Variants of a nanobody against acetolactate synthase

The target was acetolactate synthase from Roseobacteraceae, possibly a single domain of it: MLALTSPALAVDVPSGQPVELQEVLVDNLGTETWLRFRFIAPRIAREWGEIGFADAEPDMVHLCETLALPYIAEYGLKGEVIVISLADRATEFGVADPDATQFFEAYRPVDNTCIWEGL

The starting nanobody, numbered sequentially rather than by an antibody scheme, was: QVQLQESGGGLVQPGGSLRLSCAASGFTLGDHYVYWVRQAPEKGLEWVSAIYDPGDDTYYKDSVKGRFTVSRDNAKNTLYLQMNSLKPEDAAQYYCATFDAQFEVPAYRGQGTQVTVSS

The predicted pose of the binder on its target:
């Protein structure tokens, strides 16, 4: 008997860590729409992971430019801000998970680039 | 009336030290992920150091590792950056910034404080 597994959208990133798309959310915030690309990246885990924020930050820029921008164009999404988030496990948006490690950044698309929103 | 106010910048000779402060009001700093970010003339924004909840894990860009120390005093609702062995390439406008991890958004940023390193 063959077991079917859901295909994972694996993506290549500069650090070489495994990254998988969990979900895409369209978040209407009144004056702006934010497009949230939420990924699972197990190696950022605090307890045993080897990927810290310094290595993950270039990965997030890469994901914005090479995955999020094409996805937005393909599906005709409308939004002013792209959020890239990495979590060491699947998490529910808007629910605190103190055991999860998260890194995330916000970008504004300009042509084919993602400009860091500026903290 | 949320505010972040950076202070402690100034002019220093190479090899010198400065301690930056970022005082938060209107919210509890210890409930947020916090960053020091800098911008040098003719360069983009660069993160320098970060503190992530819940473990108070600290992260540093390789160029400042071993010279800079980030810390947080929750009783004073203040973030600090101790900068030792300053180099000309450290000269920049320094900002503190916070993120809301539950909603995956940039939260607040101050006006910045200038660090100048010259002989």

All structures and binding outcomes described here were predicted by a model, not measured.

The first round put valine in place of the binder's Pro106, a CDR3 residue that lay against target Trp34. Predicted binding was stronger, and the replacement was kept. Val106 rested on target Leu119 instead, while binder Tyr35 gained a hydrogen bond to the backbone of target Gly118 and binder Phe103 met target Phe93. Releasing proline's backbone constraint may have let the loop settle more comfortably.

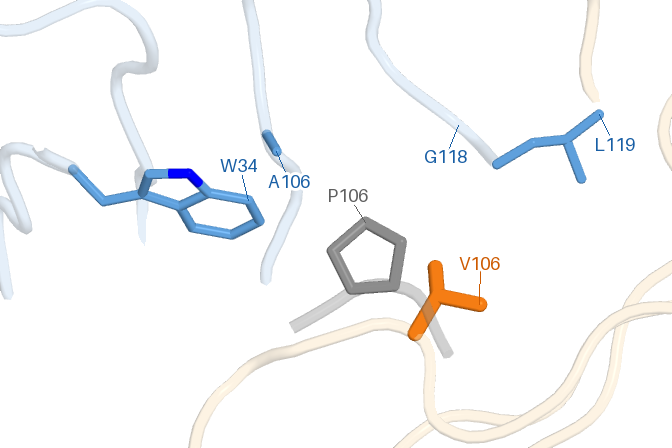
Valine (orange) in place of binder Pro106 (gray), with target Trp34, Gly118 and Leu119 (blue). Each close-up shows one of several predicted models, with close polar atoms joined by dashes; some don't hold up in repeat predictions, and the text doesn't count them.

The second round placed asparagine at binder Phe103 and threonine at Val105, both in CDR3. The phenylalanine had touched target Phe93 and Gly94, and the valine target Trp34. This variant underperformed the best design so far in silico. Asn103 retained a backbone hydrogen bond to target Arg36 but lost the ring's packing, and Thr105 only grazed the surface. Polar side chains probably suited these largely nonpolar patches less well.

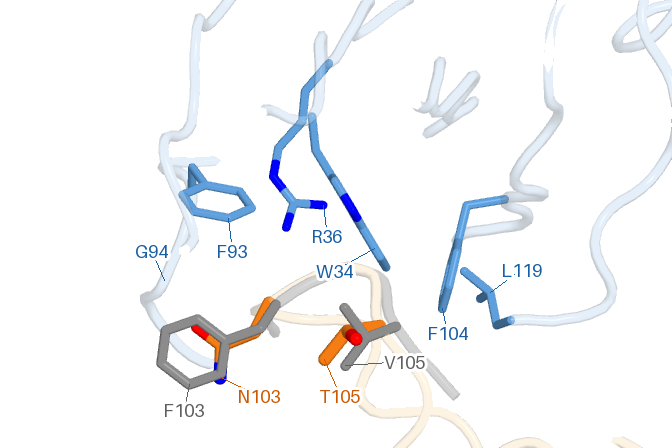
Asparagine and threonine in place of binder Phe103 and Val105, with target Trp34, Arg36, Phe93 and Gly94.

Next came tryptophan in place of Tyr52 in CDR2, with leucine in place of Val106. The tyrosine had hydrogen-bonded to target Arg46 and lain against it, Thr101 and Phe103; the valine had touched target Leu119. Predicted affinity fell sharply. Leu106 still reached Leu119, although binder Val37 and Leu45 no longer did, and Trp52 kept only the packing against Arg46. The larger indole may have fitted the tyrosine's site poorly.

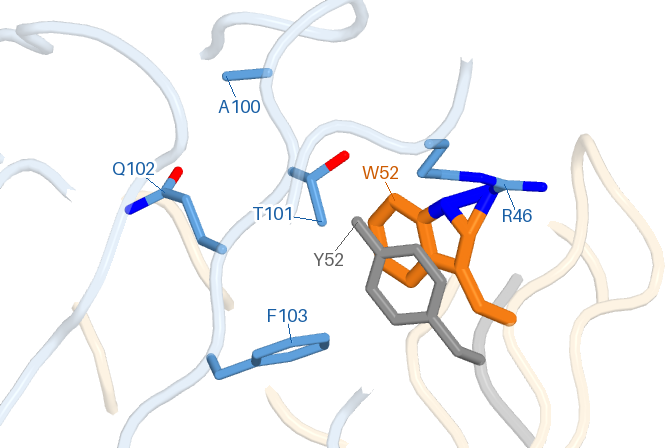
Tryptophan in place of binder Tyr52, with target Arg46, Thr101 and Phe103.

The fourth round put glycine in place of Glu104 in CDR3. This glutamate had formed a salt bridge with target Arg38, a hydrogen bond to Ser85 and a backbone hydrogen bond to Arg36, while lying against target Phe93 and Phe104. The calculation strongly disfavored the replacement. No reliable bound arrangement emerged, suggesting that the glutamate anchored the loop, though glycine's flexibility could also have contributed.

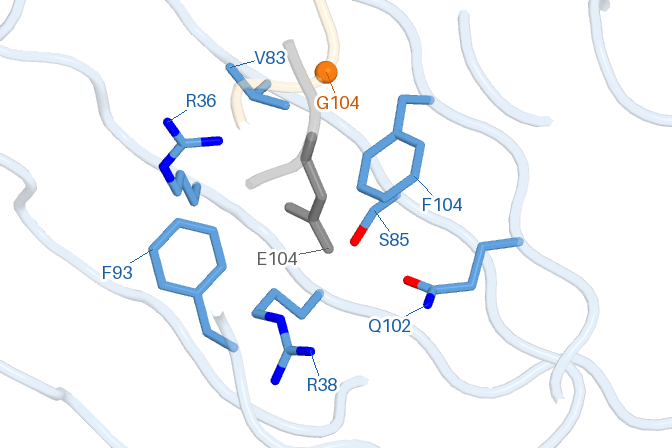
Glycine in place of binder Glu104, with target Arg36, Arg38, Ser85, Phe93 and Phe104.

The fifth round combined valine in place of binder Tyr52, the neighbor of target Arg46, Thr101 and Phe103, with isoleucine in place of binder Glu104, the partner of target Arg38 and Ser85. By the model, this variant was far less likely to bind, and its position on the target was uncertain. Isoleucine offered bulk but could not pair with arginine, a plausible cause that could not be separated from the loss of the tyrosine.

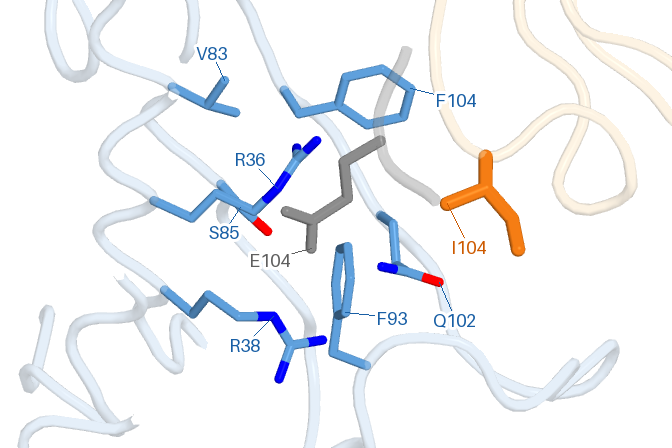
Isoleucine in place of binder Glu104, laid onto the earlier design's pose, with target Arg36, Arg38 and Ser85.

In the sixth round, glutamate replaced binder Gln102 and glycine replaced Glu104. The glutamine had hydrogen-bonded to target Gly94 and lain along Val95 and Ala96, while Glu104 had paired with target Arg38. Predicted binding was much weaker, and the model again found no convincing complex. A carboxylate two positions earlier in the loop apparently could not stand in for the one removed.

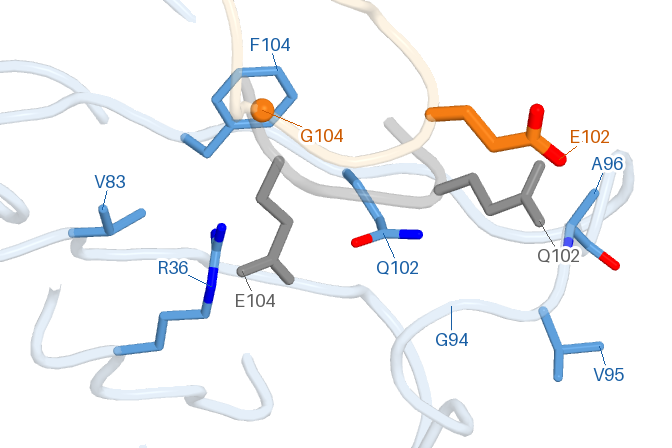
Glutamate and glycine in place of binder Gln102 and Glu104, with target Arg36, Gly94, Val95 and Phe104.

The seventh round put lysine in place of Phe99 and phenylalanine in place of Ala101, both in CDR3. Phe99 had touched target Phe104, and Ala101 had met target Gln102 through packing and a backbone hydrogen bond. Predicted affinity rose greatly, and both replacements were carried forward. Lys99 still lay against target Phe104, but also hydrogen-bonded to its backbone and formed a salt bridge with target Glu105. Phe101 spread across target Gln102, Phe103 and Phe104. Charge pairing, fuller coverage of this strand, or both could have supplied the gain.

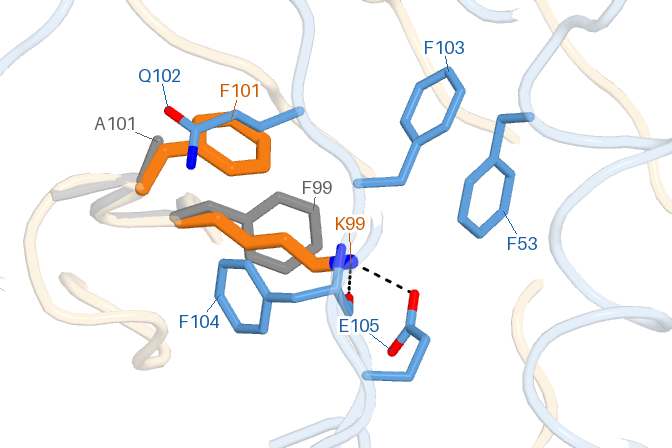
Lysine and phenylalanine in place of binder Phe99 and Ala101, with target Gln102, Phe103, Phe104 and Glu105.

Isoleucine then replaced Pro54, a CDR2 residue resting on target Arg46, and leucine replaced Val106, beside target Leu119. Predicted binding was essentially unchanged, and neither was kept. Ile54 only brushed Arg46, while Leu106 preserved the contact with Leu119. This apparent tolerance of leucine made tryptophan the likelier cause of the third round's decline.

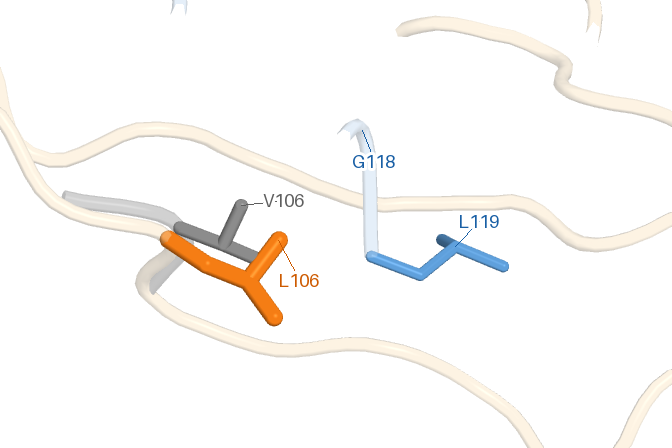
Leucine in place of binder Val106, with target Gly118 and Leu119.

The ninth round put isoleucine in place of both binder Phe101, which covered target Gln102 through Phe104, and binder Gln102, which followed target Gly94 through Ala96. The variant performed about as well in silico as the best design so far and was not adopted. Each isoleucine touched the same residues as its predecessor. Ile102 lost the side-chain hydrogen bond to Gly94 but kept the one between the backbones, so packing and main-chain pairing seemed sufficient here.

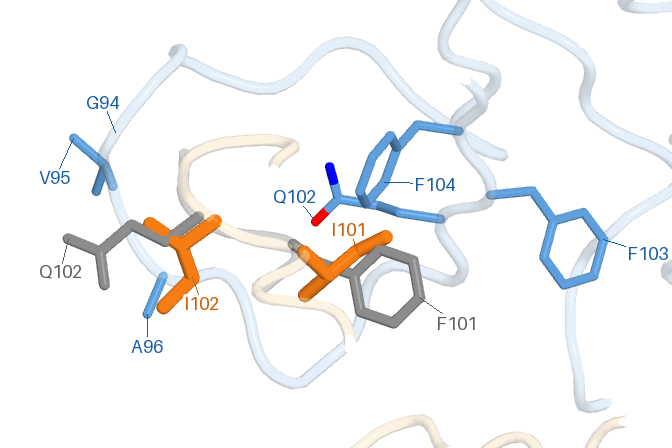
Isoleucines in place of binder Phe101 and Gln102, with target Gly94 through Ala96 and Gln102 through Phe104.

The tenth round introduced glutamate in place of binder Pro54, next to target Arg46, and aspartate in place of binder Lys99, which bonded to target Phe104 and Glu105. The pair was disfavored by the calculation. Glu54 found no lasting partner, and Asp99 still touched Phe104 but lost the hydrogen bond and salt bridge. A negative charge near Glu105 was the likelier liability.

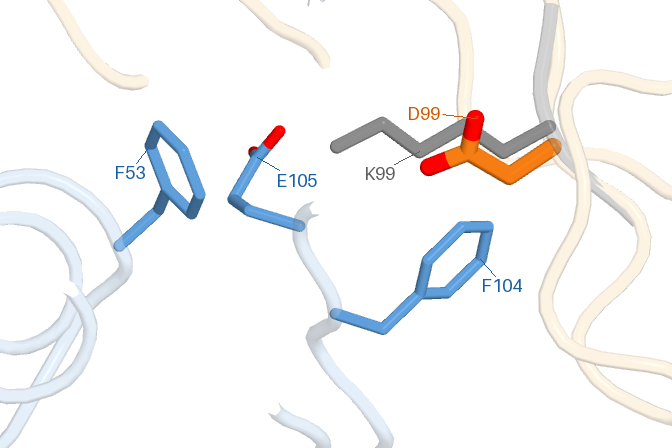
Aspartate in place of binder Lys99, with target Phe53, Phe104 and Glu105.

Leucine next replaced Tyr59 in CDR2, where the tyrosine had lain across target Gly52, Phe53 and Ala54 at the start of a helix. Predicted affinity fell. Leu59 reached only Phe53, which suggested that a broad, flat ring covered this surface better than a shorter, branched side chain.

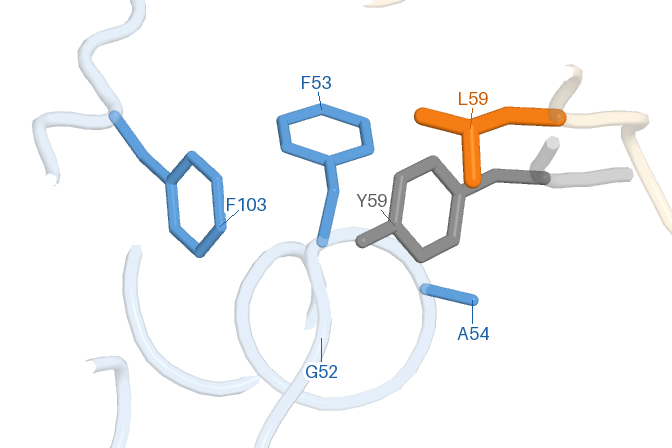
Leucine in place of binder Tyr59, with target Gly52, Phe53 and Ala54.

The twelfth round put threonine in place of binder Tyr52 and lysine in place of Tyr59. In the best design so far, Tyr52 touched target Arg46, Thr101 and Phe103 and hydrogen-bonded to the backbone of target Gln102, while Tyr59 covered target Gly52 through Ala54. The variant was less likely to bind, by the model. Neither new residue held a consistent contact, probably because threonine was too short and lysine lacked a flat packing face.

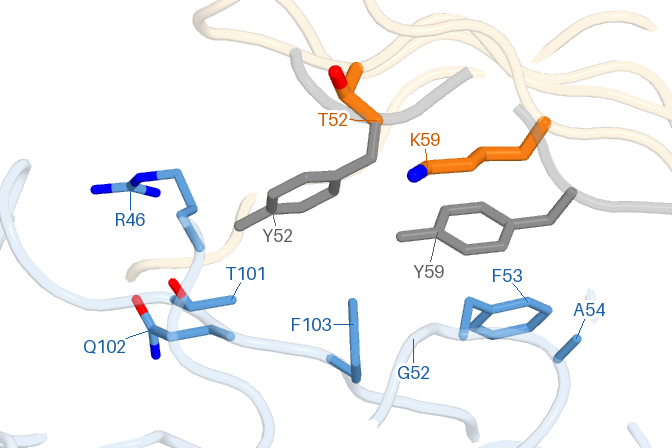
Threonine and lysine in place of binder Tyr52 and Tyr59, with target Arg46, Phe53, Thr101 and Phe103.

The thirteenth round tried phenylalanine in place of binder Tyr52, beside target Arg46 and Thr101 through Phe103, and glycine in place of Tyr59, over target Gly52 through Ala54. Predicted binding was weaker. Phe52 retained only Arg46, and Gly59 scarcely reached Ala54. The tyrosine hydroxyl may have helped seat the ring at position 52, but losing the side chain at 59 could itself have explained the result.

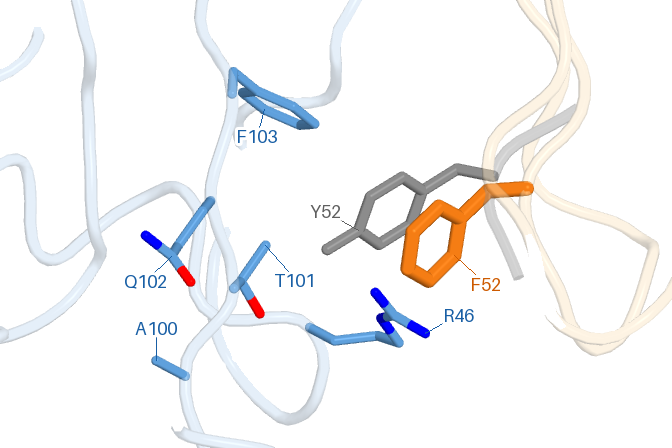
Phenylalanine in place of binder Tyr52, with target Arg46, Thr101, Gln102 and Phe103.

Alanine then replaced binder Lys99, the partner of target Phe104 and Glu105, and tyrosine replaced binder Phe103, which lay on target Phe93 and Gly94. This variant underperformed by a wide margin in silico. Ala99 still touched Phe104 but lacked lysine's polar bonds, whereas Tyr103 reproduced the phenylalanine's contacts. The lost bonds probably mattered, yet the contacts did not explain why the decline exceeded that seen with aspartate at 99; the added hydroxyl may have carried its own cost.

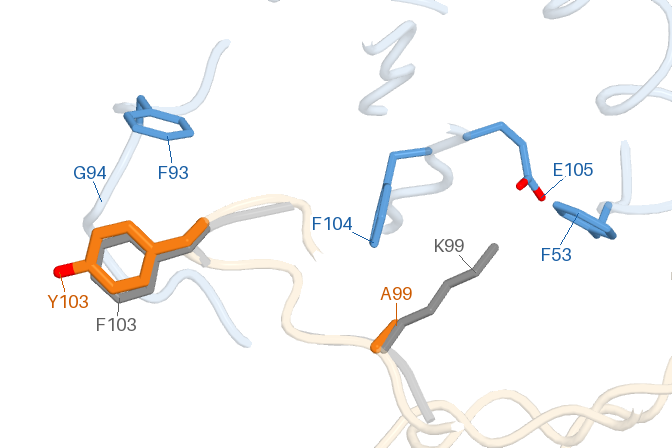
Alanine and tyrosine in place of binder Lys99 and Phe103, with target Phe93, Gly94, Phe104 and Glu105.

The fifteenth round put threonine in place of Asp53, a CDR2 residue in glancing contact with target Arg46. Predicted affinity stayed about level, and the replacement was set aside. Thr53 had no persistent contact with the target, and the aspartate's charge had apparently contributed little.

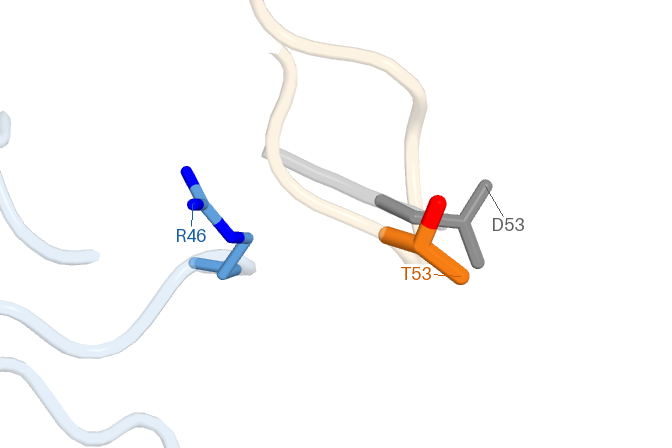
Threonine in place of binder Asp53, with target Arg46.

The sixteenth round paired threonine in place of binder Asp53 with tyrosine in place of Pro54. The aspartate had skimmed target Arg46, and the proline had rested against it. The calculation favored this pair, and both were kept. Tyr54 itself hardly met Arg46, but Thr53 now made a backbone hydrogen bond to it, binder Asp57 packed against it, and binder Tyr33 reached target Phe103. Since threonine alone had changed little, replacing the proline probably let CDR2 rearrange, perhaps with help from the threonine.

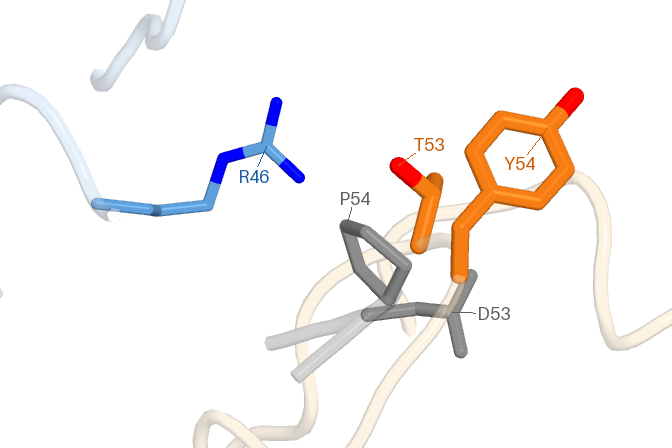
Threonine and tyrosine in place of binder Asp53 and Pro54, with target Arg46.

The seventeenth round put glutamine in place of Asp57, which touched target Arg46 from CDR2, and methionine in place of Lys99, which bonded to target Phe104 and Glu105. Predicted binding was weaker. Both new residues preserved the packing, but Met99 made neither the hydrogen bond nor the salt bridge. Methionine approximates lysine's shape, so the missing charged tip was the likely reason.

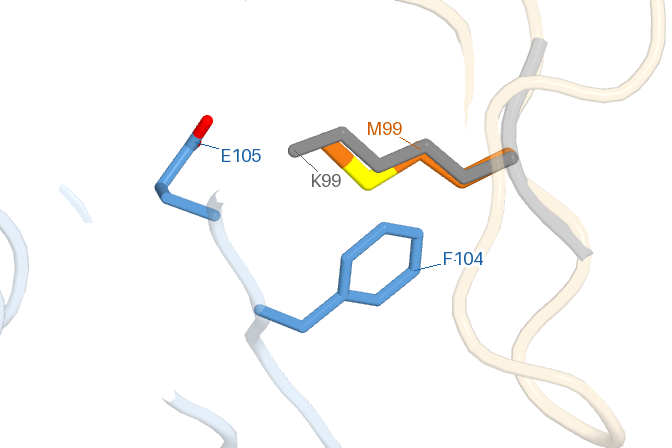
Methionine in place of binder Lys99, with target Phe104 and Glu105.

The best design overall came from the sixteenth round and far outperformed the starting nanobody in silico. It carried Thr53, Tyr54, Lys99, Phe101 and Val106, and its interface was predicted with confidence. Its sequence was: QVQLQESGGGLVQPGGSLRLSCAASGFTLGDHYVYWVRQAPEKGLEWVSAIYTYGDDTYYKDSVKGRFTVSRDNAKNTLYLQMNSLKPEDAAQYYCATKDFQFEVVAYRGQGTQVTVSS

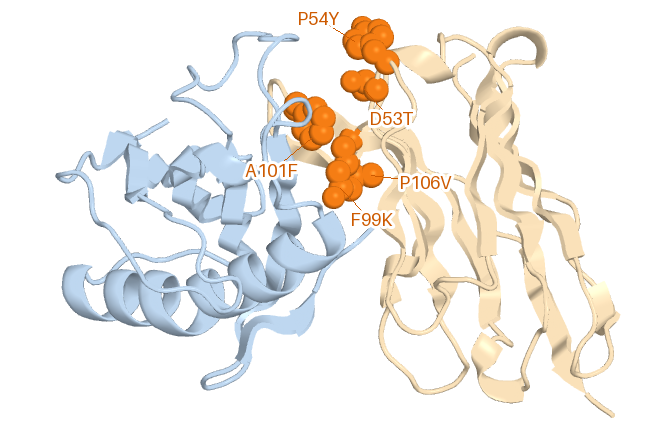
The whole final complex, with the target in pale blue, the binder in pale orange and the side chains that differ from the start as orange spheres.

Against this target, the predictions favored a CDR3 with complementary charges: glutamate at 104 for target Arg38 and Ser85, and lysine at 99 for target Glu105 and the Phe104 backbone. Around these they favored nonpolar packing, with phenylalanine or isoleucine at binder position 101 along the target strand, phenylalanine at 103 against target Phe93, and valine or leucine at 106 against target Leu119. Binder position 102 accepted glutamine or isoleucine, each pairing its backbone with target Gly94.

In CDR2, the predictions favored tyrosines at 52 and 59, and threonine at 53 together with tyrosine at 54. The binder's framework residues Val37, Leu45 and Trp47 together covered target Phe53, Trp116 and Leu119, but were never varied. The changes to avoid, by the model, were removing the binder's Glu104 or Lys99 and replacing its Tyr52, Tyr59 or Phe103, although only Glu104 and Tyr59 were tested by single replacements.